Interviewer: The target is 9562_t:CDS:1 from Paraglomus, possibly just one domain of it: MEKWSSREDKALVKLYSVCGFQWITISHMLGTKSAYQCAQRWRNALQPGINTNSFTLFEREAVKELYCIHGARWSRISSCLPGRTPEMVKAVWEQMQAEERIRVQMSIQKLLN

The starting design is a 90-residue minibinder: SYIEVIINDLKKLLKEVKELIEKKKKEVKEGDEEAKEELEKLEKLKKAIEEVLKEYEKAKKEGDKAGLRRVQDRAIYLFNNGYNIVNASA

Computed backbone of the complex, before any changes:
């Protein structure tokens, strides 16, 4: 399963502290997730330095500006945003684009009413 | 089985490696020198994974138990170390 409980997260952190990047071993000991899932969870959510807070207004504006410069080069953009992974940057970009589409649609509807 | 789970994980890694290779090829065309080194590592990783998957199918088809054990050991090593290359290139 892709969903991670708090218990599984704590176990993964503890297992990593003992095993390092031995994902096959970690997965075997955890018992509920594959090695790929463990590695992905660590990369995207659990490794030290990841900032799991919502993107600040400043960070959101920075993503827009960096996207204009780099396009969909998420690794390149994330290197400019401490604590944010490429996956997080891509997700916030997609969220911001969805929000903008909604704002435009609501503005059009207002004009037509 | 245990080896089948490991092989499935290795196949997932291979899929991500292939996607990253295409991404890095574009970056190289755009003049990104760091992408050249990353691309070289990803190509080597791709070839290594493909070789292990080939050896798995051969050992499985032939009923070669010793071969399956060697494949398992190589697959574990390759997944654990190969994921670091993918993580660094993402």
């Amino acid at each position: 399963m892709e969903k991670w409980s708090s218990r599984e997260d704590k176990a993964l952190v503890k297992l990593y502290s003992v095993c390092g990047f031995q994902w096959i071993t970690i997965s075997h000991m955890l018992g509920t997730k594959s090695a790929y899932q463990c590695a992905q969870r660590w990369r995207n959510a659990l490794q030290p330095g990841i900032n799991t807070n919502s993107f600040t207004l400043f960070e959101r504006e920075a993503v827009k500006e960096l996207y204009c410069i780099h396009g969909a080069r998420w690794s390149r953009i994330s290197s400019c945003l401490p604590g944010r992974t490429p996956e997080m940057v891509k997700a916030v970009w997609e969220q911001m684009q969805a929000e903008e589409r909604i704002r435009v649609q609501m503005s059009i509807q207002k004009l037509l009413n | 089985s245990y080896i089948e789970v490991i092989i499935n994980d290795l196949k997932k890694l291979l899929k991500e490696v292939k996607e990253l290779i295409e991404k890095k090829k574009k970056e190289v065309k755009e003049g990104d020198e760091e992408a050249k080194e990353e691309l070289e590592k990803l190509e080597k990783l791709k070839k290594a994974i493909e070789e292990v998957l080939k050896e798995y199918e051969k050992a499985k088809k032939e009923g070669d138990k010793a071969g399956l054990r060697r494949v398992q050991d190589r697959a574990i090593y390759l997944f654990n170390n190969g994921y670091n290359i993918v993580n660094a290139s993402a």

Where do they meet?

Designer: The binder's first and third helices face a mostly helical patch of the target, including Trp23, Ile24, Ala35, Tyr36, Ala39, Gln40 and Arg43, with Phe21, Gln22 and Ser34 in loops. Further contacts reach the target's Arg73, Ser75 and Arg76. Every structure and outcome here is computed, and no affinity is measured. Each mutant is compared with the template, the best design so far.

Interviewer: Take N84Q. Asn84, in the binder's third helix, rests against the target's Phe21. Would the mutant be predicted to bind more weakly or more strongly?

Designer: More strongly, most likely, and it becomes the template. Gln84 still rests against Phe21. The extra methylene may let the amide settle better, though the contacts show no clear cause.

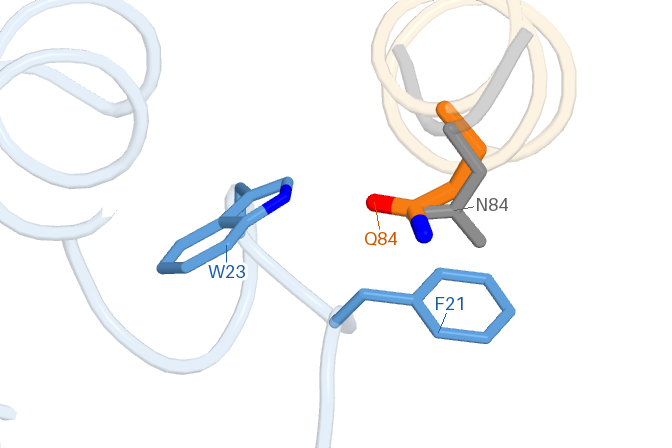
N84Q beside the target's Phe21 and Trp23, with the old side chain gray, the new one orange and target residues blue. Dashes in these pictures mark polar contacts in a single prediction; the text follows the consensus of the predictions, so the two can differ.

Interviewer: K41E reverses a charge in the second helix, where Lys41 has no steady target contact. Predicted gain, loss, or wash?

Designer: A wash, so the template stays. Glu41 is also out of contact. The binder's Glu34 picks up a salt bridge to the target's Arg76, without evident benefit.

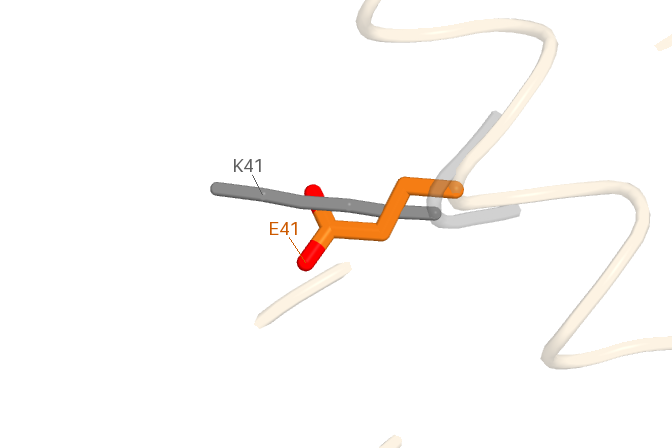
K41E, with no target residue near enough to draw.

Interviewer: In I76L+F79K, both in the third helix, Ile76 lies against the target's Ile24, and Phe79 against its Trp23, Ile24, Ala35 and Tyr36. Should we expect a downgrade?

Designer: Yes, a large one, with no reliable bound arrangement predicted. Putting a charge on that hydrophobic patch is the likelier problem, but the leucine could contribute.

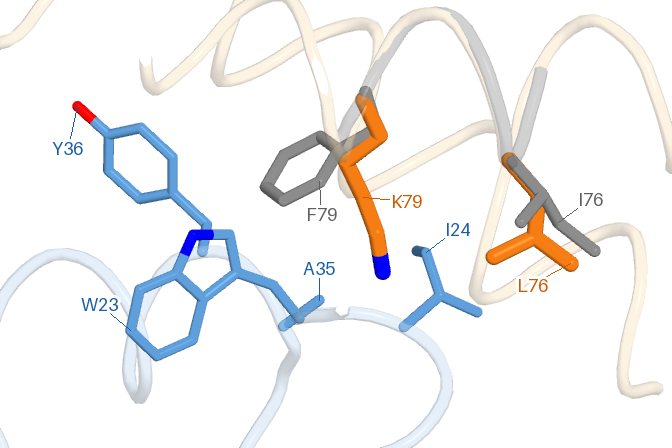
I76L+F79K laid onto the template's pose, with the target's Trp23, Ile24, Ala35 and Tyr36.

Interviewer: With V5K+N87S, Val5 in the first helix makes no lasting contact, while Asn87 in the third leans on the target's Arg43. Is the target predicted to be bound more firmly?

Designer: Yes, more firmly, and both mutations enter the template. Lys5 stays clear, Ser87 only grazes Arg43, and the binder's Gln84 gains a hydrogen bond to the target's Trp23. A smaller residue at 87 may let the helix seat better, though neither mutation is tested alone.

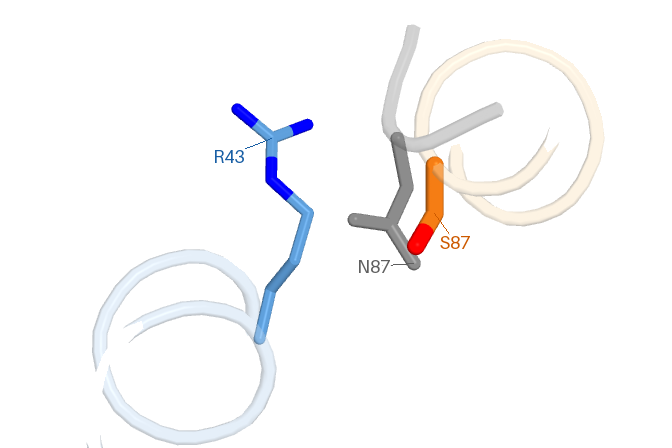
N87S beside the target's Arg43.

Interviewer: K12A+K41E pairs the earlier charge reversal with trimming Lys12, which lies on the target's Tyr36 from the first helix. Could that give a tighter predicted hold?

Designer: Yes, a tighter hold, and both are carried forward. Ala12 still touches Tyr36, and Glu41 has no steady partner. Since K41E alone made little difference on an earlier template, alanine is the likelier contributor, perhaps by keeping the packing without a positive charge near an arginine-bearing surface.

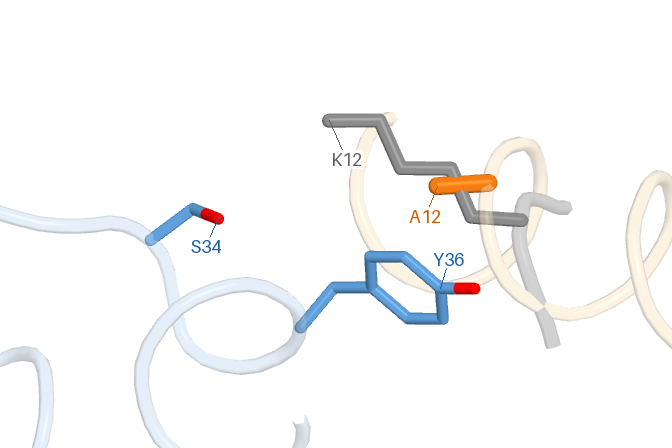
K12A with the target's Ser34 and Tyr36.

Interviewer: D9S+L13K alters the first helix. Asp9 hydrogen-bonds to the target's Ser34 and the backbone of its Ala35 and Tyr36, and packs against Ala35. Leu13 just brushes Tyr36. Is predicted binding worse?

Designer: Yes, far worse, and no convincing complex emerges. Aspartate is well suited to accepting hydrogen bonds from backbone amides at the start of a helix. Short, neutral serine probably cannot replace it, though Lys13 may share the blame.

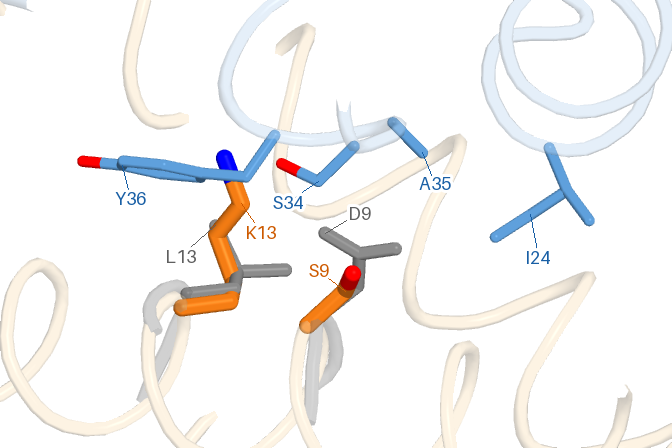
D9S+L13K laid onto the template's pose, with the target's Ile24, Ser34, Ala35 and Tyr36.

Interviewer: D9E+F79Y lengthens that hydrogen-bonding Asp9 and adds a hydroxyl to Phe79 on the hydrophobic patch. Weaker or stronger, by prediction?

Designer: Much weaker, with no dependable placement on the target. Glutamate may overshoot the backbone amides, or the hydroxyl may be buried without a partner. The pair cannot tell us which.

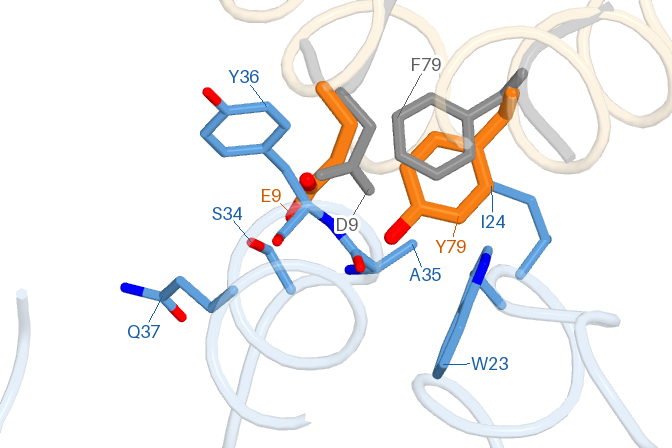
D9E+F79Y laid onto the template's pose, with the target's Trp23, Ile24, Ser34, Ala35, Tyr36 and Gln37.

Interviewer: Consider E30S+N80D. Glu30, in the first helix, forms a salt bridge with the target's Arg73. Asn80, in the third, packs against and hydrogen-bonds to the target's Gln22, and bonds to the backbone of its Trp23 and Ile24. Computed gain, loss, or wash?

Designer: A wash, and neither is kept. The salt bridge goes, as does the binder's Glu27 contact with Arg73. Asp80 loses the Gln22 hydrogen bond but retains the packing and backbone bonds, which suggests those matter more.

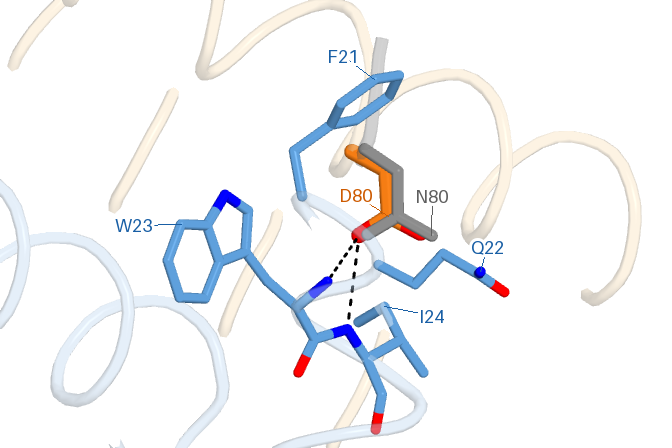
N80D with the target's Phe21, Gln22, Trp23 and Ile24.

Interviewer: Q84N+S87N restores both original asparagines. Gln84 currently touches the target's Phe21 and bonds to its Trp23, while Ser87 skims its Arg43. Is this a predicted downgrade?

Designer: Yes, a steep one. Asn84 hardly reaches Phe21 and lacks the Trp23 bond, Asn87 presses on Arg43 again, and the binder's Glu27 leaves the target's Arg73. That fits the earlier hint that glutamine's reach helps at 84, although 87 may matter too.

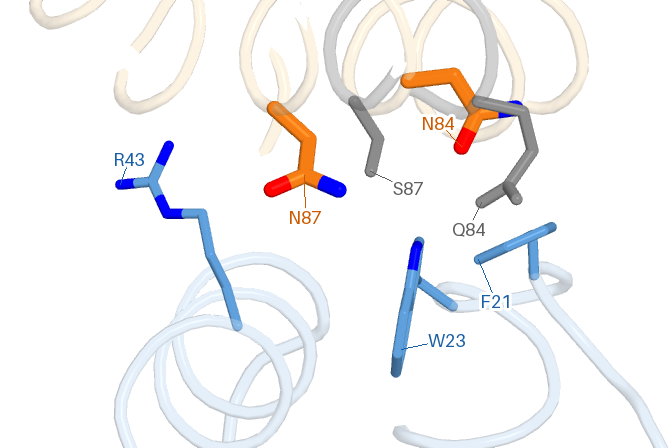
Q84N+S87N with the target's Phe21, Trp23 and Arg43.

Interviewer: F79W, on its own, enlarges the ring nestled among the target's Trp23, Ile24, Ala35 and Tyr36. Should we expect firmer binding?

Designer: No, far less firm, and the prediction finds no trustworthy pose. This isolates position 79. Being aromatic is apparently not enough, and the pocket probably fits phenylalanine too closely to take an indole.

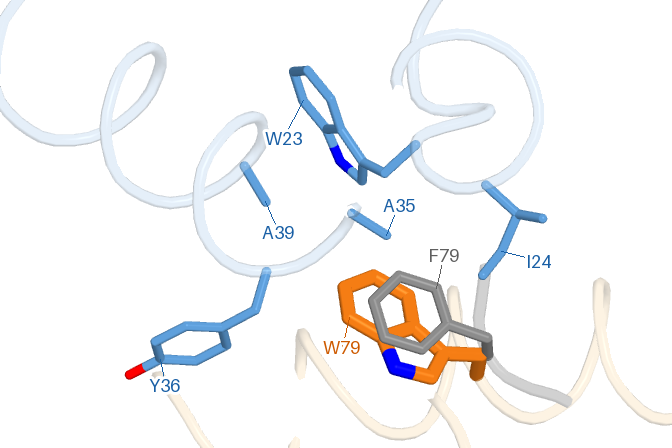
F79W with the target's Trp23, Ile24, Ala35, Tyr36 and Ala39.

Interviewer: In E16D+D32F, Glu16 of the first helix packs against and hydrogen-bonds to the target's Tyr36, and forms a salt bridge with its Arg43. Asp32, in a loop, now only grazes the target's Arg76. Could the modelled hold tighten?

Designer: No, it loosens. Asp16 keeps Tyr36 but loses Arg43, and the binder's Tyr83 loses its Tyr36 packing and Arg43 hydrogen bond. Phe32 meets the target's Arg73 and the binder's Glu34 pairs with Arg76, without making up the difference. Aspartate seems too short to hold Arg43 in place, though Phe32's effect is unresolved.

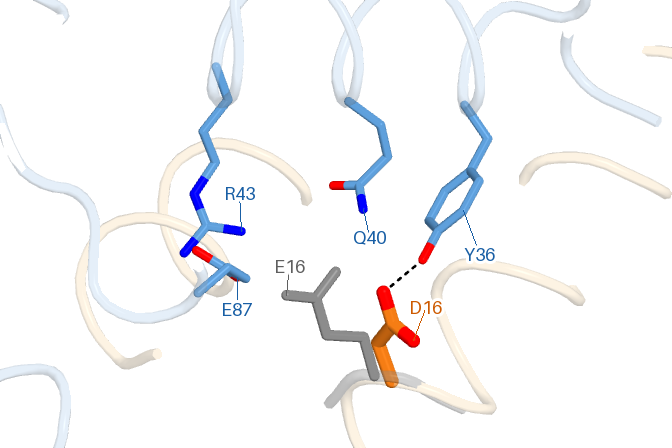
E16D with the target's Tyr36, Gln40, Arg43 and Glu87.

Interviewer: K60V+N80D changes Lys60, out of contact in the second helix, and Asn80, which engages the target's Gln22 and neighboring backbone. Is predicted binding worse?

Designer: No, it is comparable, and the template stands. Val60 stays off the target, and Asp80 again gives up just the Gln22 hydrogen bond. Either side chain at 80 seems able to accept the backbone bonds.

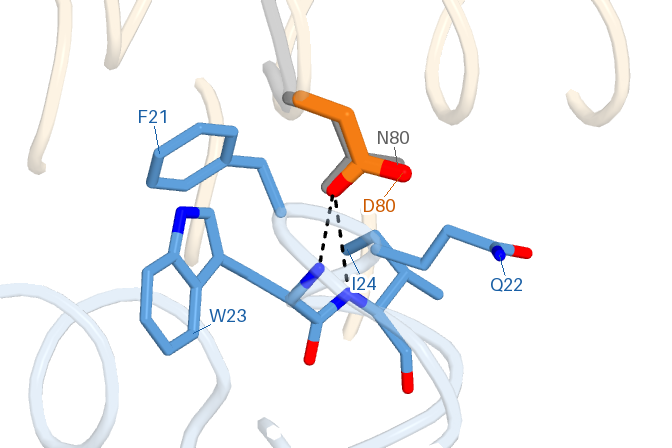
N80D beside the target's Phe21, Gln22, Trp23 and Ile24.

Interviewer: For N81D+S87Q in the third helix, Asn81 lightly touches the target's Phe21, and Ser87 its Arg43. Would you predict weaker or stronger binding?

Designer: Weaker. Asp81 loses contact, Gln87 packs against Arg43, and the binder's Gln84 loses its bond to the target's Trp23. Either the bulk at 87 or the charge at 81 could be nudging the helix.

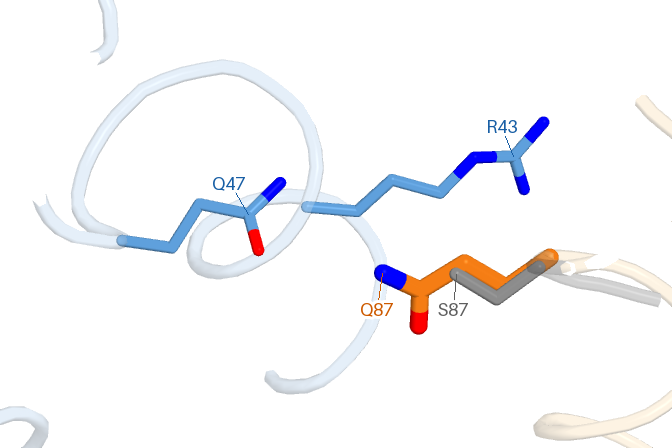
S87Q with the target's Arg43 and Gln47.

Interviewer: I6L+N81K changes Ile6, which sits on the target's Ile24 from the first helix, and Asn81, at the edge of its Phe21. Predicted gain, loss, or wash?

Designer: A large loss. Leu6 still meets Ile24, but Lys81 has no steady contact. The binder's Tyr2 leaves the target's His28, and Gln84 again loses its bond to the target's Trp23. Both substitutions at 81 accompany that broken bond, so asparagine may support it, though leucine's different branching could also shift the fit.

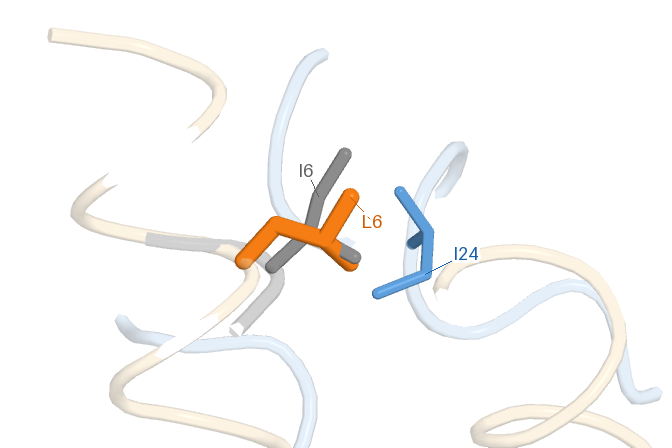
I6L beside the target's Ile24.

Interviewer: Q84Y+S87T replaces Gln84, against the target's Phe21 and Trp23, and Ser87, just touching its Arg43. Should it count as a predicted downgrade?

Designer: Yes, a major one. Tyr84 finds no stable contact, while Thr87 packs on Arg43. The binder's Tyr83 loses its backbone bond to the target's Ala39, and Glu27 slips off the target's Arg73. A rigid ring may not fit where glutamine does, but threonine's branching is also suspect.

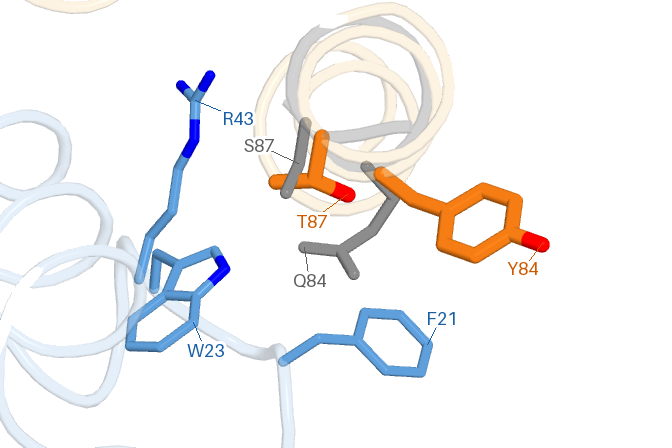
Q84Y+S87T with the target's Phe21, Trp23 and Arg43.

Interviewer: In L13K+Y83T, Leu13 brushes the target's Tyr36. Tyr83, in the third helix, packs against the target's Trp23, Tyr36, Ala39, Gln40 and Arg43, hydrogen-bonding to the last two and the Ala39 backbone. Is the target modelled as more firmly bound?

Designer: No, much less firmly. Thr83 reaches only Trp23. Lys13 packs on Tyr36 and the binder's Glu34 pairs with the target's Arg76, but the binder's Glu16 and Gln84 lose their hydrogen bonds to Tyr36 and Trp23. Removing the ring and its far-reaching hydroxyl is the likeliest cause, although Lys13 may contribute.

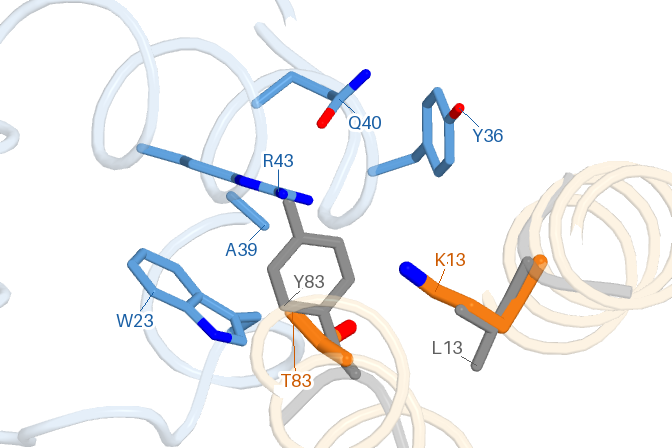
L13K+Y83T with the target's Trp23, Tyr36, Ala39, Gln40 and Arg43.

Interviewer: L13V+E16D shortens both Leu13, beside the target's Tyr36, and Glu16, which links that tyrosine to the target's Arg43. Could the predicted hold be tighter?

Designer: No, far looser. Both new residues touch Tyr36, but the salt bridge disappears. The binder's Ser87 gains packing and a backbone hydrogen bond with Arg43, while its Tyr83 loses packing on the target's Trp23 and bonds to the target's Ala39 and Arg43. Both Asp16 mutants disturb Tyr83, suggesting glutamate organizes this corner. Valine, a poorer helix former, may add to the damage.

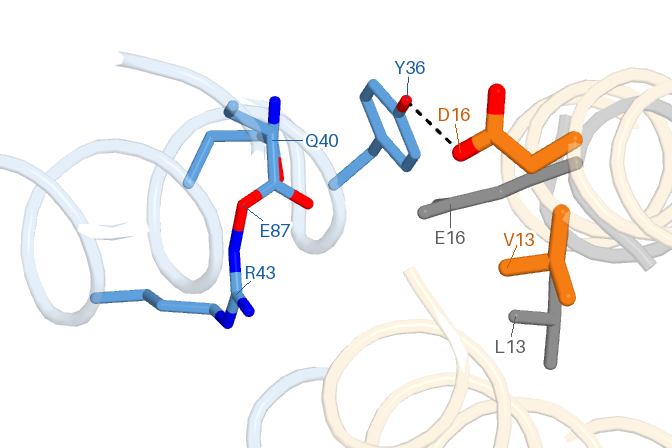
L13V+E16D with the target's Tyr36, Gln40, Arg43 and Glu87.

Interviewer: D9M+F79Y changes Asp9, bonded to the target's Ser34 and adjacent backbone, and Phe79, in the hydrophobic pocket. Is predicted binding worse?

Designer: Yes, far worse, with no credible docked structure. Methionine cannot reproduce the carboxylate's hydrogen bonds, and tyrosine may again crowd the pocket. Their effects remain entangled.

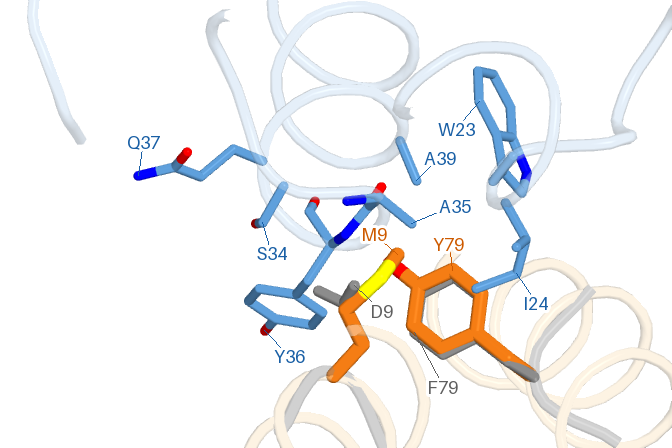
D9M+F79Y laid onto the template's pose, with the target's Trp23, Ile24, Ser34, Ala35, Tyr36, Gln37 and Ala39.

Interviewer: Which design comes out best overall?

Designer: The one carrying V5K+K12A+K41E+N84Q+N87S, predicted to be far better than the start, with a confidently modelled interface: SYIEKIINDLKALLKEVKELIEKKKKEVKEGDEEAKEELEELEKLKKAIEEVLKEYEKAKKEGDKAGLRRVQDRAIYLFNNGYQIVSASA

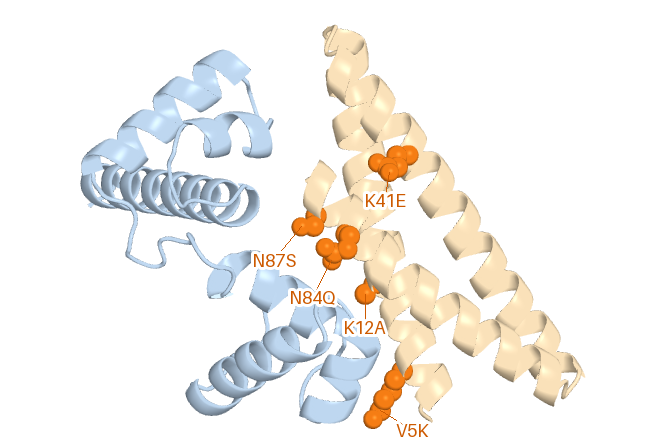
The whole final complex, with the target pale blue, the binder pale orange and side chains that differ from the start as orange spheres.

Interviewer: So what does this target want from a binder?

Designer: The predictions favor phenylalanine at binder position 79, flanked by Ile6 and Ile76 against the target's Ile24. They favor aspartate at 9 for the target's backbone at Ala35 and Tyr36, and glutamate at 16 with tyrosine at 83 to engage its Tyr36 and Arg43. Glutamine at 84 suits the target's Phe21 and Trp23, while 80 takes asparagine or aspartate as a hydrogen-bond acceptor. Small residues look preferable at 12 and 87, and the outlying salt bridges seem to matter little.

They argue against enlarging or charging 79, replacing Asp9, shortening 16 or 83, charging 81, or disturbing Leu13. Most of those cautions come from paired mutations, so the firmest is to keep tryptophan out of position 79.